Researcher: The target is ribonuclease H from Bacillota, an enzyme that cuts the RNA strand of RNA-DNA hybrids.

Its sequence is: MKKKVYAVRKGRETGIFYSWKECETHVKGYSGAQYRSFPSKKEAQQYLSSTLIQNKKHQVSPPPQNIKEQPTKLRSSGVSQESIVEVYIDGSYNMKRKIAGYGLVMIVQNQVYLKDFSAYPYSDVTATHNVGAELMGARRAVELALANGWKHMILYYDYTGIENFATKAWRAKNPQTKEYQDFMQKYMRNIKIQFVKVKAHSGNEYNDLADRLAKYATNL

The starting minibinder, of 92 residues, is: MERYLPRVTAKRDGDLAEIRIYTVPGDGSPAPGKGEEVLIKSERVDPSKLSEEEIERVLEIFRLKLLVNDFDEEFIERTLSLVREELEKLRQ

Predicted starting complex, target first:
């Protein structure tokens, strides 16, 4: 049985500990505690060192905006559940950081209603990179529509699998695409989705913004 | 710009919790879930990992998500205060 090594970046005492009991005394109840377990001391030491480097390199830029900025329309009353929602999605992958991310631009009544982005650590799923992130963006679009009771969506996408996995025209074989296919099969009964593949270099500003948001997310 | 207010909820889902931000009319319109509120943001957090540093990180991410949508500073600050309240409840 291999013993785990615990690295504490922030706690009552920082450093490397060789039992959970000892690590726990330094992190439980400590405001701002940061810690992680590793199979080896070298990995734990590298975790401690990368905190110092990462903090100096993580300056957060402001999020990308449209060049011709019209303020996002206020969303109190007036948006019907019968409105058609248009959503542009894109995915990105930062190979150096191993972080995937998506960008999303949602349009209702010809106005930008919502812009969103999210990033997540890349799980070891075969060859999903930016295309896997775009799948997550499509799922996010459906989740937002479901939460708001919208029943009609036009989904603008680049990766052909967005439509073909959702409609079962392609057989999903890896865990991520299988989860996407299952999700879309379940919820497309509640939401009518029109899939529109975006042409490369069309000059569409919403697709460009979704791409910039996806790249932004991978550099957070 | 029309009047609107933030509403923030947290819902546990297994080992994670989902923080949701809605806009609601600020003019006395119906209670949340009964009319015109709109979900605009959500994020999943791990309640077992909510150190003060993690809370600040989550708040910064929400701030950026609101900034990209042109919410003004008053709305942003009010929303982040509500998010912090929900994160503190999850810690307890």
């Amino acid at each position: 049985m291999k013993k785990k090594v615990y690295a504490v970046r922030k706690g009552r005492e920082t450093g490397i500990f060789y039992s959970w009991k000892e690590c726990e005394t330094h992190v439980k109840g400590y405001s701002g505690a940061q810690y992680r377990s590793f199979p080896s001391k070298k990995e734990a030491q590298q975790y401690l060192s990368s905190t110092l480097i990462q903090n100096k390199k993580h300056q957060v830029s402001p999020p990308p905006q449209n060049i011709k900025e019209q303020p996002t329309k206020l969303r109190s009353s007036g948006v019907s559940q019968e409105s058609i929602v248009e959503v542009y999605i894109d995915g990105s992958y930062n190979m150096k950081r191993k972080i995937a991310g998506y960008g999303l631009v949602m349009i209702v009544q010809n106005q930008v209603y919502l812009k969103d982005f999210s990033a997540y650590p890349y799980s070891d799923v075969t060859a999903t990179h930016n295309v896997g992130a775009e799948l997550m963006g499509a799922r996010r679009a459906v989740e937002l529509a479901l939460a708001n009771g919208w029943k009609h969506m036009i989904l603008y996408y680049d990766y052909t699998g967005i439509e073909n996995f959702a409609t079962k025209a392609w057989r999903a074989k890896n865990p991520q695409t299988k989860e996407y296919q299952d999700f879309m099969q379940k919820y497309m009964r509640n939401i009518k989705i029109q899939f529109v593949k975006v042409k490369a270099h069309s000059g569409n500003e919403y697709n460009d913004l979704a791409d910039r948001l996806a790249k932004y997310a991978t550099n957070l | 710009m029309e009047r609107y207010l933030p509403r923030v909820t947290a819902k546990r889902d297994g080992d994670l919790a989902e923080i949701r931000i809605y806009t609601v009319p600020g003019d006395g319109s119906p209670a949340p879930g009964k009319g015109e509120e709109v979900l605009i943001k959500s994020e999943r957090v791990d309640p077992s990992k909510l150190s003060e540093e993690e809370i600040e990180r989550v708040l910064e991410i929400f701030r950026l998500k609101l900034l990209v949508n042109d919410f003004d500073e008053e709305f942003i600050e009010r929303t982040l205060s509500l998010v912090r309240e929900e994160l503190e409840k999850l810690r307890q």

Where is the site?

Modeller: It spans the target's strand from Leu114 to Ser118, helical residues including Arg140, Leu144, Ala147 and Leu213, and loop residues such as Pro63, Thr72 and Arg75. Every structure and effect described here comes from a computed prediction of the interface, not from measurement.

Researcher: Would V38E with E53V count as affinity-maturing?

Modeller: No, predicted affinity stays about flat. In a binder loop, Glu38 keeps valine's contacts with the target's Arg75 and Tyr113, adding a salt bridge and a hydrogen bond. In the first helix, Val53 loses glutamate's bonds to target Lys10 and Gln34. The effects may cancel, and the start remains the running best.

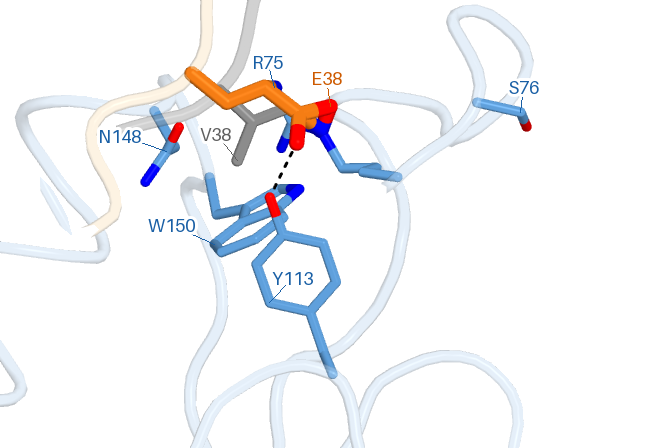
V38E near target Arg75 and Tyr113, with the old side chain gray, the new one orange and target residues blue. Only one of the repeated predictions is pictured each time, with dashes for its possible hydrogen bonds; the text goes by what most predictions agree on, which may be fewer bonds.

Researcher: Consider V38E with E43S. Does it raise, lower or preserve binding?

Modeller: It lowers predicted binding. This time Glu38 hydrogen-bonds to target Tyr113 but has neither valine's packing nor the salt bridge. Position 43, in the binder's third strand, only grazes the target before and after.

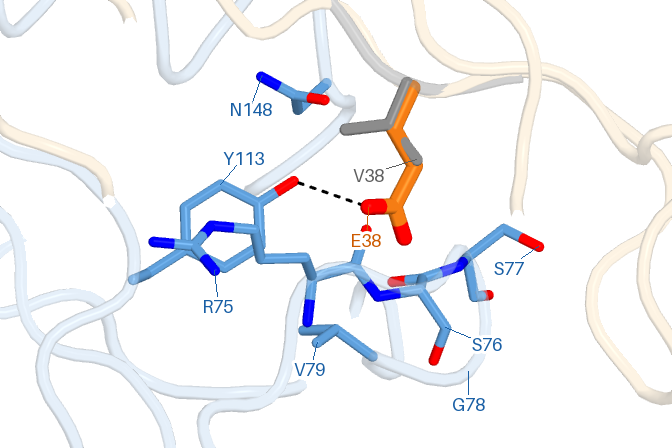
V38E near target Arg75 and Tyr113, with the old binder laid onto the new pose.

Researcher: Would V38G with V68L be a gain or a loss?

Modeller: A predicted gain, and this mutant becomes the running best. Leu68, in the first helix, keeps valine's packing against target Lys115 and Phe117 and reaches Ile67 and Leu213 in place of Pro63. Gly38 gives up target Arg75 and Tyr113 as the binder shifts. Longer hydrophobic reach or a freer loop could be responsible.

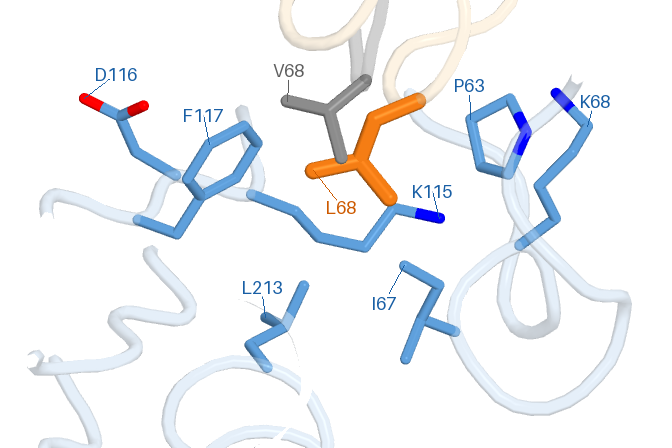
V68L among target Ile67, Lys115, Phe117 and Leu213.

Researcher: On that background, do K41R and L67D mature affinity?

Modeller: No, they sharply erode modelled affinity. In the third strand, Arg41 forms a salt bridge with target Asp116, but loses lysine's hydrogen bond to the Lys115 backbone and lies near the like-charged Arg140. In the first helix, Asp67 loses leucine's contact with target Pro63. Either replacement could contribute.

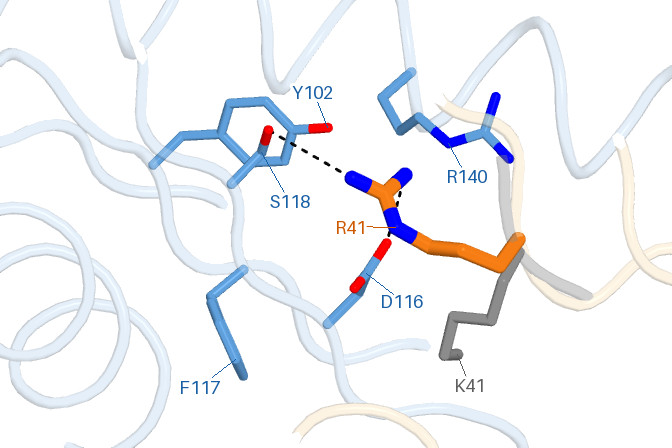
K41R near target Asp116 and Arg140, with the old binder superposed.

Researcher: Do S42D and N69Y raise, lower or preserve binding?

Modeller: They lower predicted binding greatly, and no reliable pose emerges. In the running best, strand residue Ser42 hydrogen-bonds to target Arg140, and helix residue Asn69 to target Thr72 and the Lys115 backbone. A bulky tyrosine may not fit that polar arrangement, though Asp42 could also be at fault.

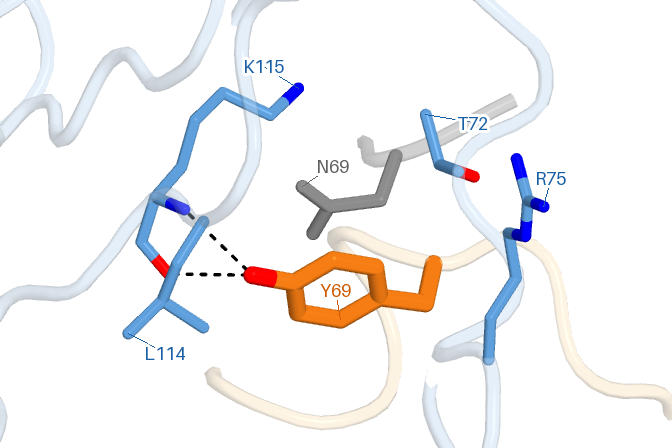
N69Y near target Thr72 and Lys115.

Researcher: Is L39K with F71I a gain or a loss?

Modeller: A large predicted loss. The binder's loop residue Leu39 rests on target Leu144 and Ala147, whereas lysine lies against Ser76 in a shifted pose. Ile71, in another loop, meets target Leu74 where phenylalanine has no stable contact. A positive charge at 39 may be unwelcome near target Arg140.

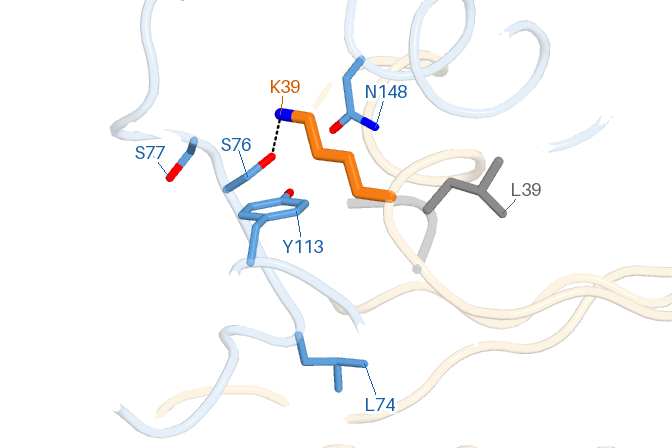
L39K near target Leu74 and Ser76, with the old binder superposed.

Researcher: Would I61V with L68V be affinity-maturing?

Modeller: No, expected affinity erodes. Back at valine, binder position 68 regains target Pro63 but loses Ile67 and Leu213. Along the same helix, Val61 loses isoleucine's faint contact with target Phe117 and Leu220. Trimming both side chains may loosen this face.

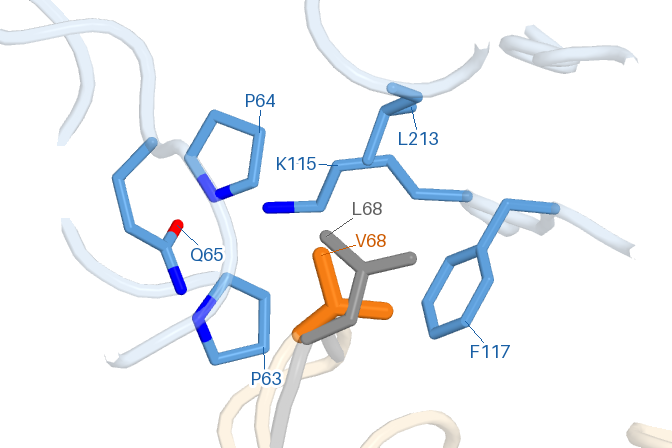
L68V among target Pro63, Phe117 and Leu213, with the old binder superposed.

Researcher: Consider E43T with R57L. What happens to binding?

Modeller: It is predicted to fall. The binder's Glu43 only brushes target Ser118, and neither Thr43 nor either residue at helix position 57 holds a contact. The shifted helix loses packing against target Val60, Pro63 and Leu220, but the replaced residues' contacts do not explain why.

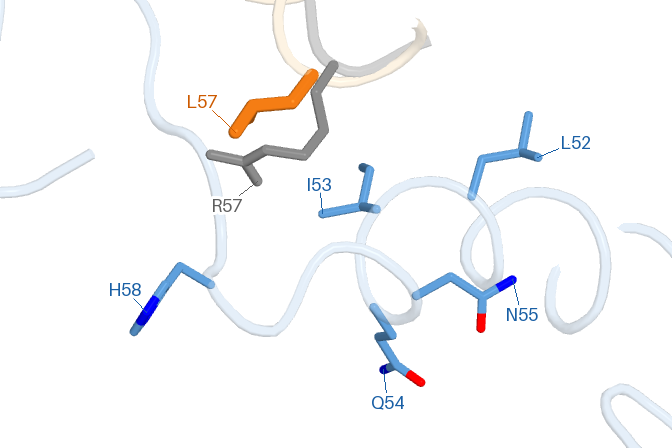
R57L near target Ile53, Gln54 and His58.

Researcher: Would N69E with D70L be a gain or a loss?

Modeller: A large computed loss, with no trustworthy pose. The binder's Asn69 bonds to target Thr72 and Lys115, while its loop neighbour Asp70 pairs with target Lys68 and bonds to the Thr72 backbone. Glutamate lacks asparagine's donor group and leucine is nonpolar, so that network plausibly breaks.

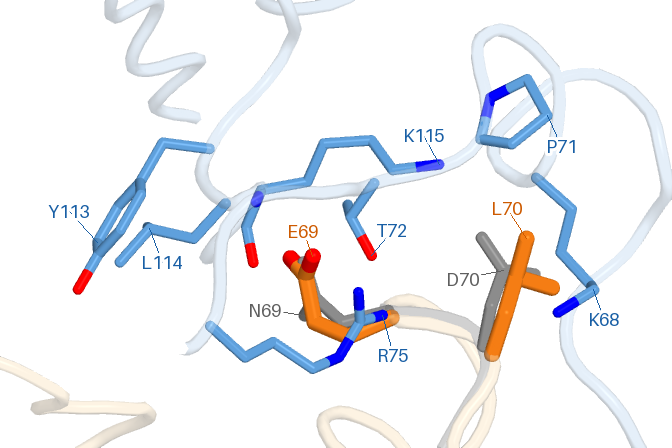
N69E and D70L laid onto the earlier pose, near target Lys68, Thr72 and Lys115.

Researcher: Does R44E with L67K mature affinity?

Modeller: No, modelled affinity is about level. Strand position 44 loses only a glancing contact with target Glu143. Lys67 gives up target Pro63, but the binder's Leu68 picks it up, so leucine at 67 appears dispensable.

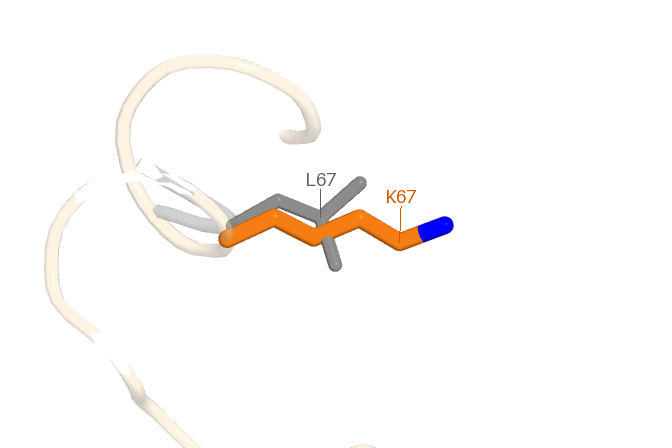
L67K, with the old binder superposed on the new pose.

Researcher: Take L16R with K41F. Is binding raised, lowered or preserved?

Modeller: Raised, in the prediction, and both replacements join the running best. Phe41 loses lysine's bond to the target's Lys115 backbone but lies against Leu114 as well as Asp116, and the binder's Ile40 also reaches Leu114. Position 16, in the second strand, has no lasting contact either way. Aromatic packing is the likelier cause, though no mutant isolates it.

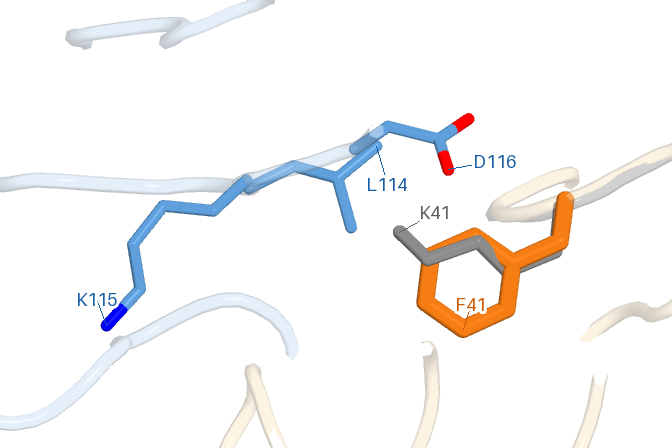
K41F against target Leu114, Lys115 and Asp116, with the old binder superposed.

Researcher: From there, is L59N with L68D a gain or a loss?

Modeller: A predicted loss. Asp68 gains a salt bridge to target Lys115 but surrenders leucine's packing there and on Pro63, Phe117 and Leu213. A charge probably suits this largely hydrophobic patch poorly. Helix position 59 stays off the interface.

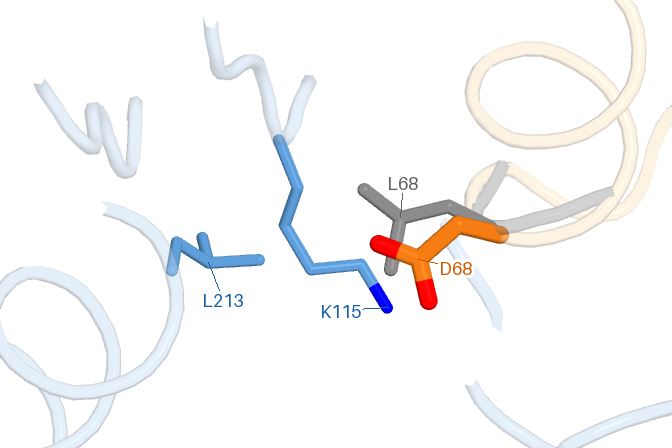
L68D near target Lys115 and Leu213, with the old binder superposed.

Researcher: Would S29E with L39E count as maturing?

Modeller: No, computed affinity hardly moves. Glu39 trades leucine's contact with target Leu144 for a salt bridge to Arg140, keeping Ala147 and the backbone bond to Asn148. That may be why glutamate seems better tolerated than lysine. Loop position 29 holds no contact in either form.

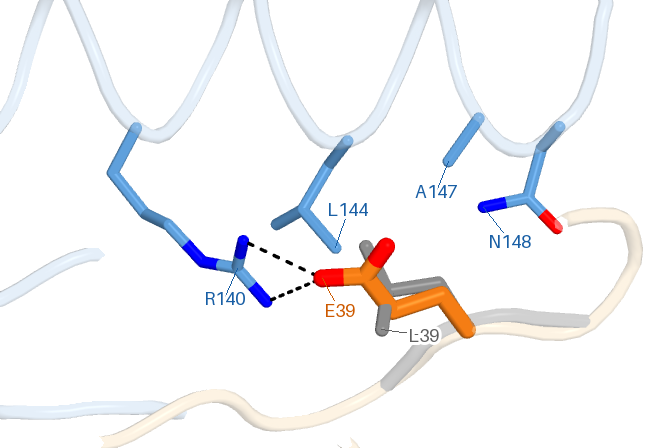
L39E near target Arg140, Leu144 and Ala147, with the old binder superposed.

Researcher: Do S42T and L68A raise, lower or preserve binding?

Modeller: They roughly preserve predicted binding. Thr42 keeps serine's hydrogen bond to target Arg140 and adds packing. Ala68 retains target Pro63 but loses Phe117 and Leu213. Threonine may compensate, or size at 68 may matter less than the valine mutants suggest.

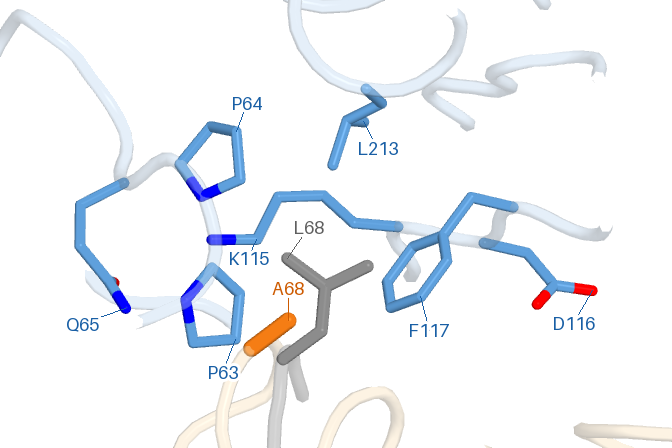
L68A among target Pro63, Phe117 and Leu213.

Researcher: Is E36D with I61M a gain or a loss?

Modeller: Neither, by prediction. Loop position 36 touches target Ala147 with either acid. Met61 settles against target Phe117 and Leu220, which isoleucine only skims, but the binder's Leu68 loses its backbone bond to target Lys115, perhaps offsetting that.

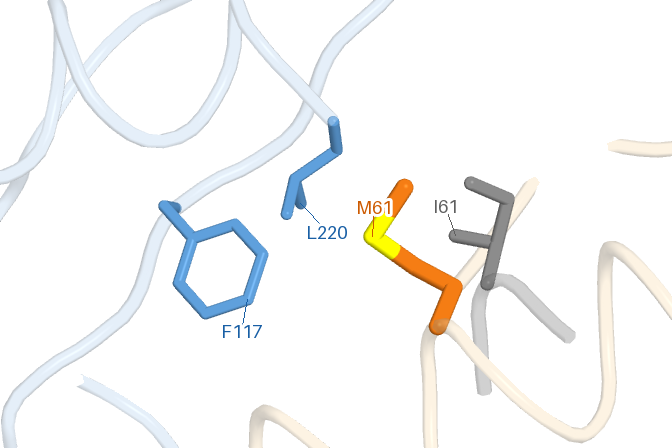
I61M beside target Phe117 and Leu220.

Researcher: Would E73S with E88K mature affinity?

Modeller: No, expected affinity is essentially unchanged. Both positions lie in the binder's second helix, without a persistent target contact before or after.

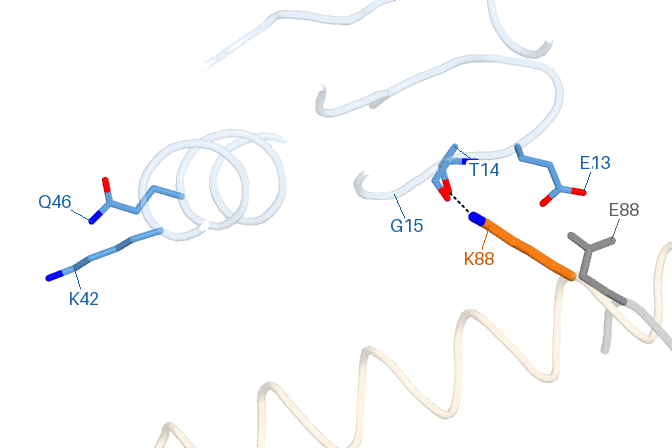
E88K with target Glu13, Lys42 and Gln46.

Researcher: Which design is best overall?

Modeller: The one carrying L16R, V38G, K41F and V68L. It is predicted to bind far better than the start, with a confidently modelled interface.

Its sequence is: MERYLPRVTAKRDGDRAEIRIYTVPGDGSPAPGKGEEGLIFSERVDPSKLSEEEIERVLEIFRLKLLLNDFDEEFIERTLSLVREELEKLRQ

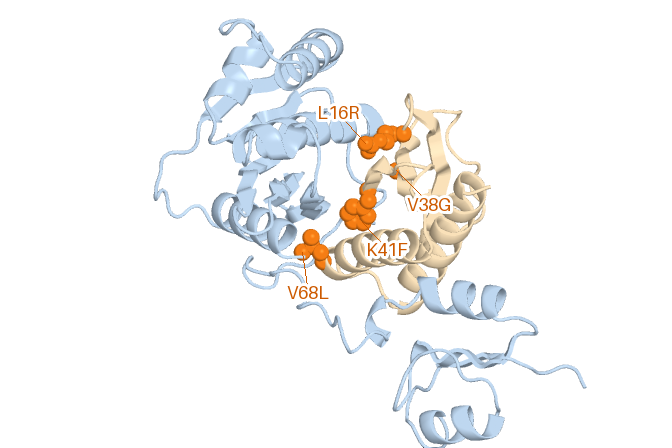
The final complex, with the target pale blue, the binder pale orange and side chains that differ from the start as orange spheres.

Researcher: What does this target want from a binder?

Modeller: The replacements come in pairs, so single-position preferences are inferences. The predictions favor phenylalanine at binder position 41, over target Leu114 and Asp116, and a nonpolar residue at 68, against target Pro63, Phe117 and Leu213. Leucine does well there alongside Gly38, and alanine is tolerated alongside Thr42. Position 39 accepts leucine or glutamate, and 42 a small hydroxyl side chain for target Arg140.

They also favor keeping the binder's Asn69 and Asp70 for hydrogen bonds around target Thr72 and Lys115. Its Lys65 pairs with target Asp116, though no mutant tests it. The predictions argue against lysine at 39, arginine at 41, aspartate at 42 or 68, and counting on a new salt bridge to improve on the packing it displaces.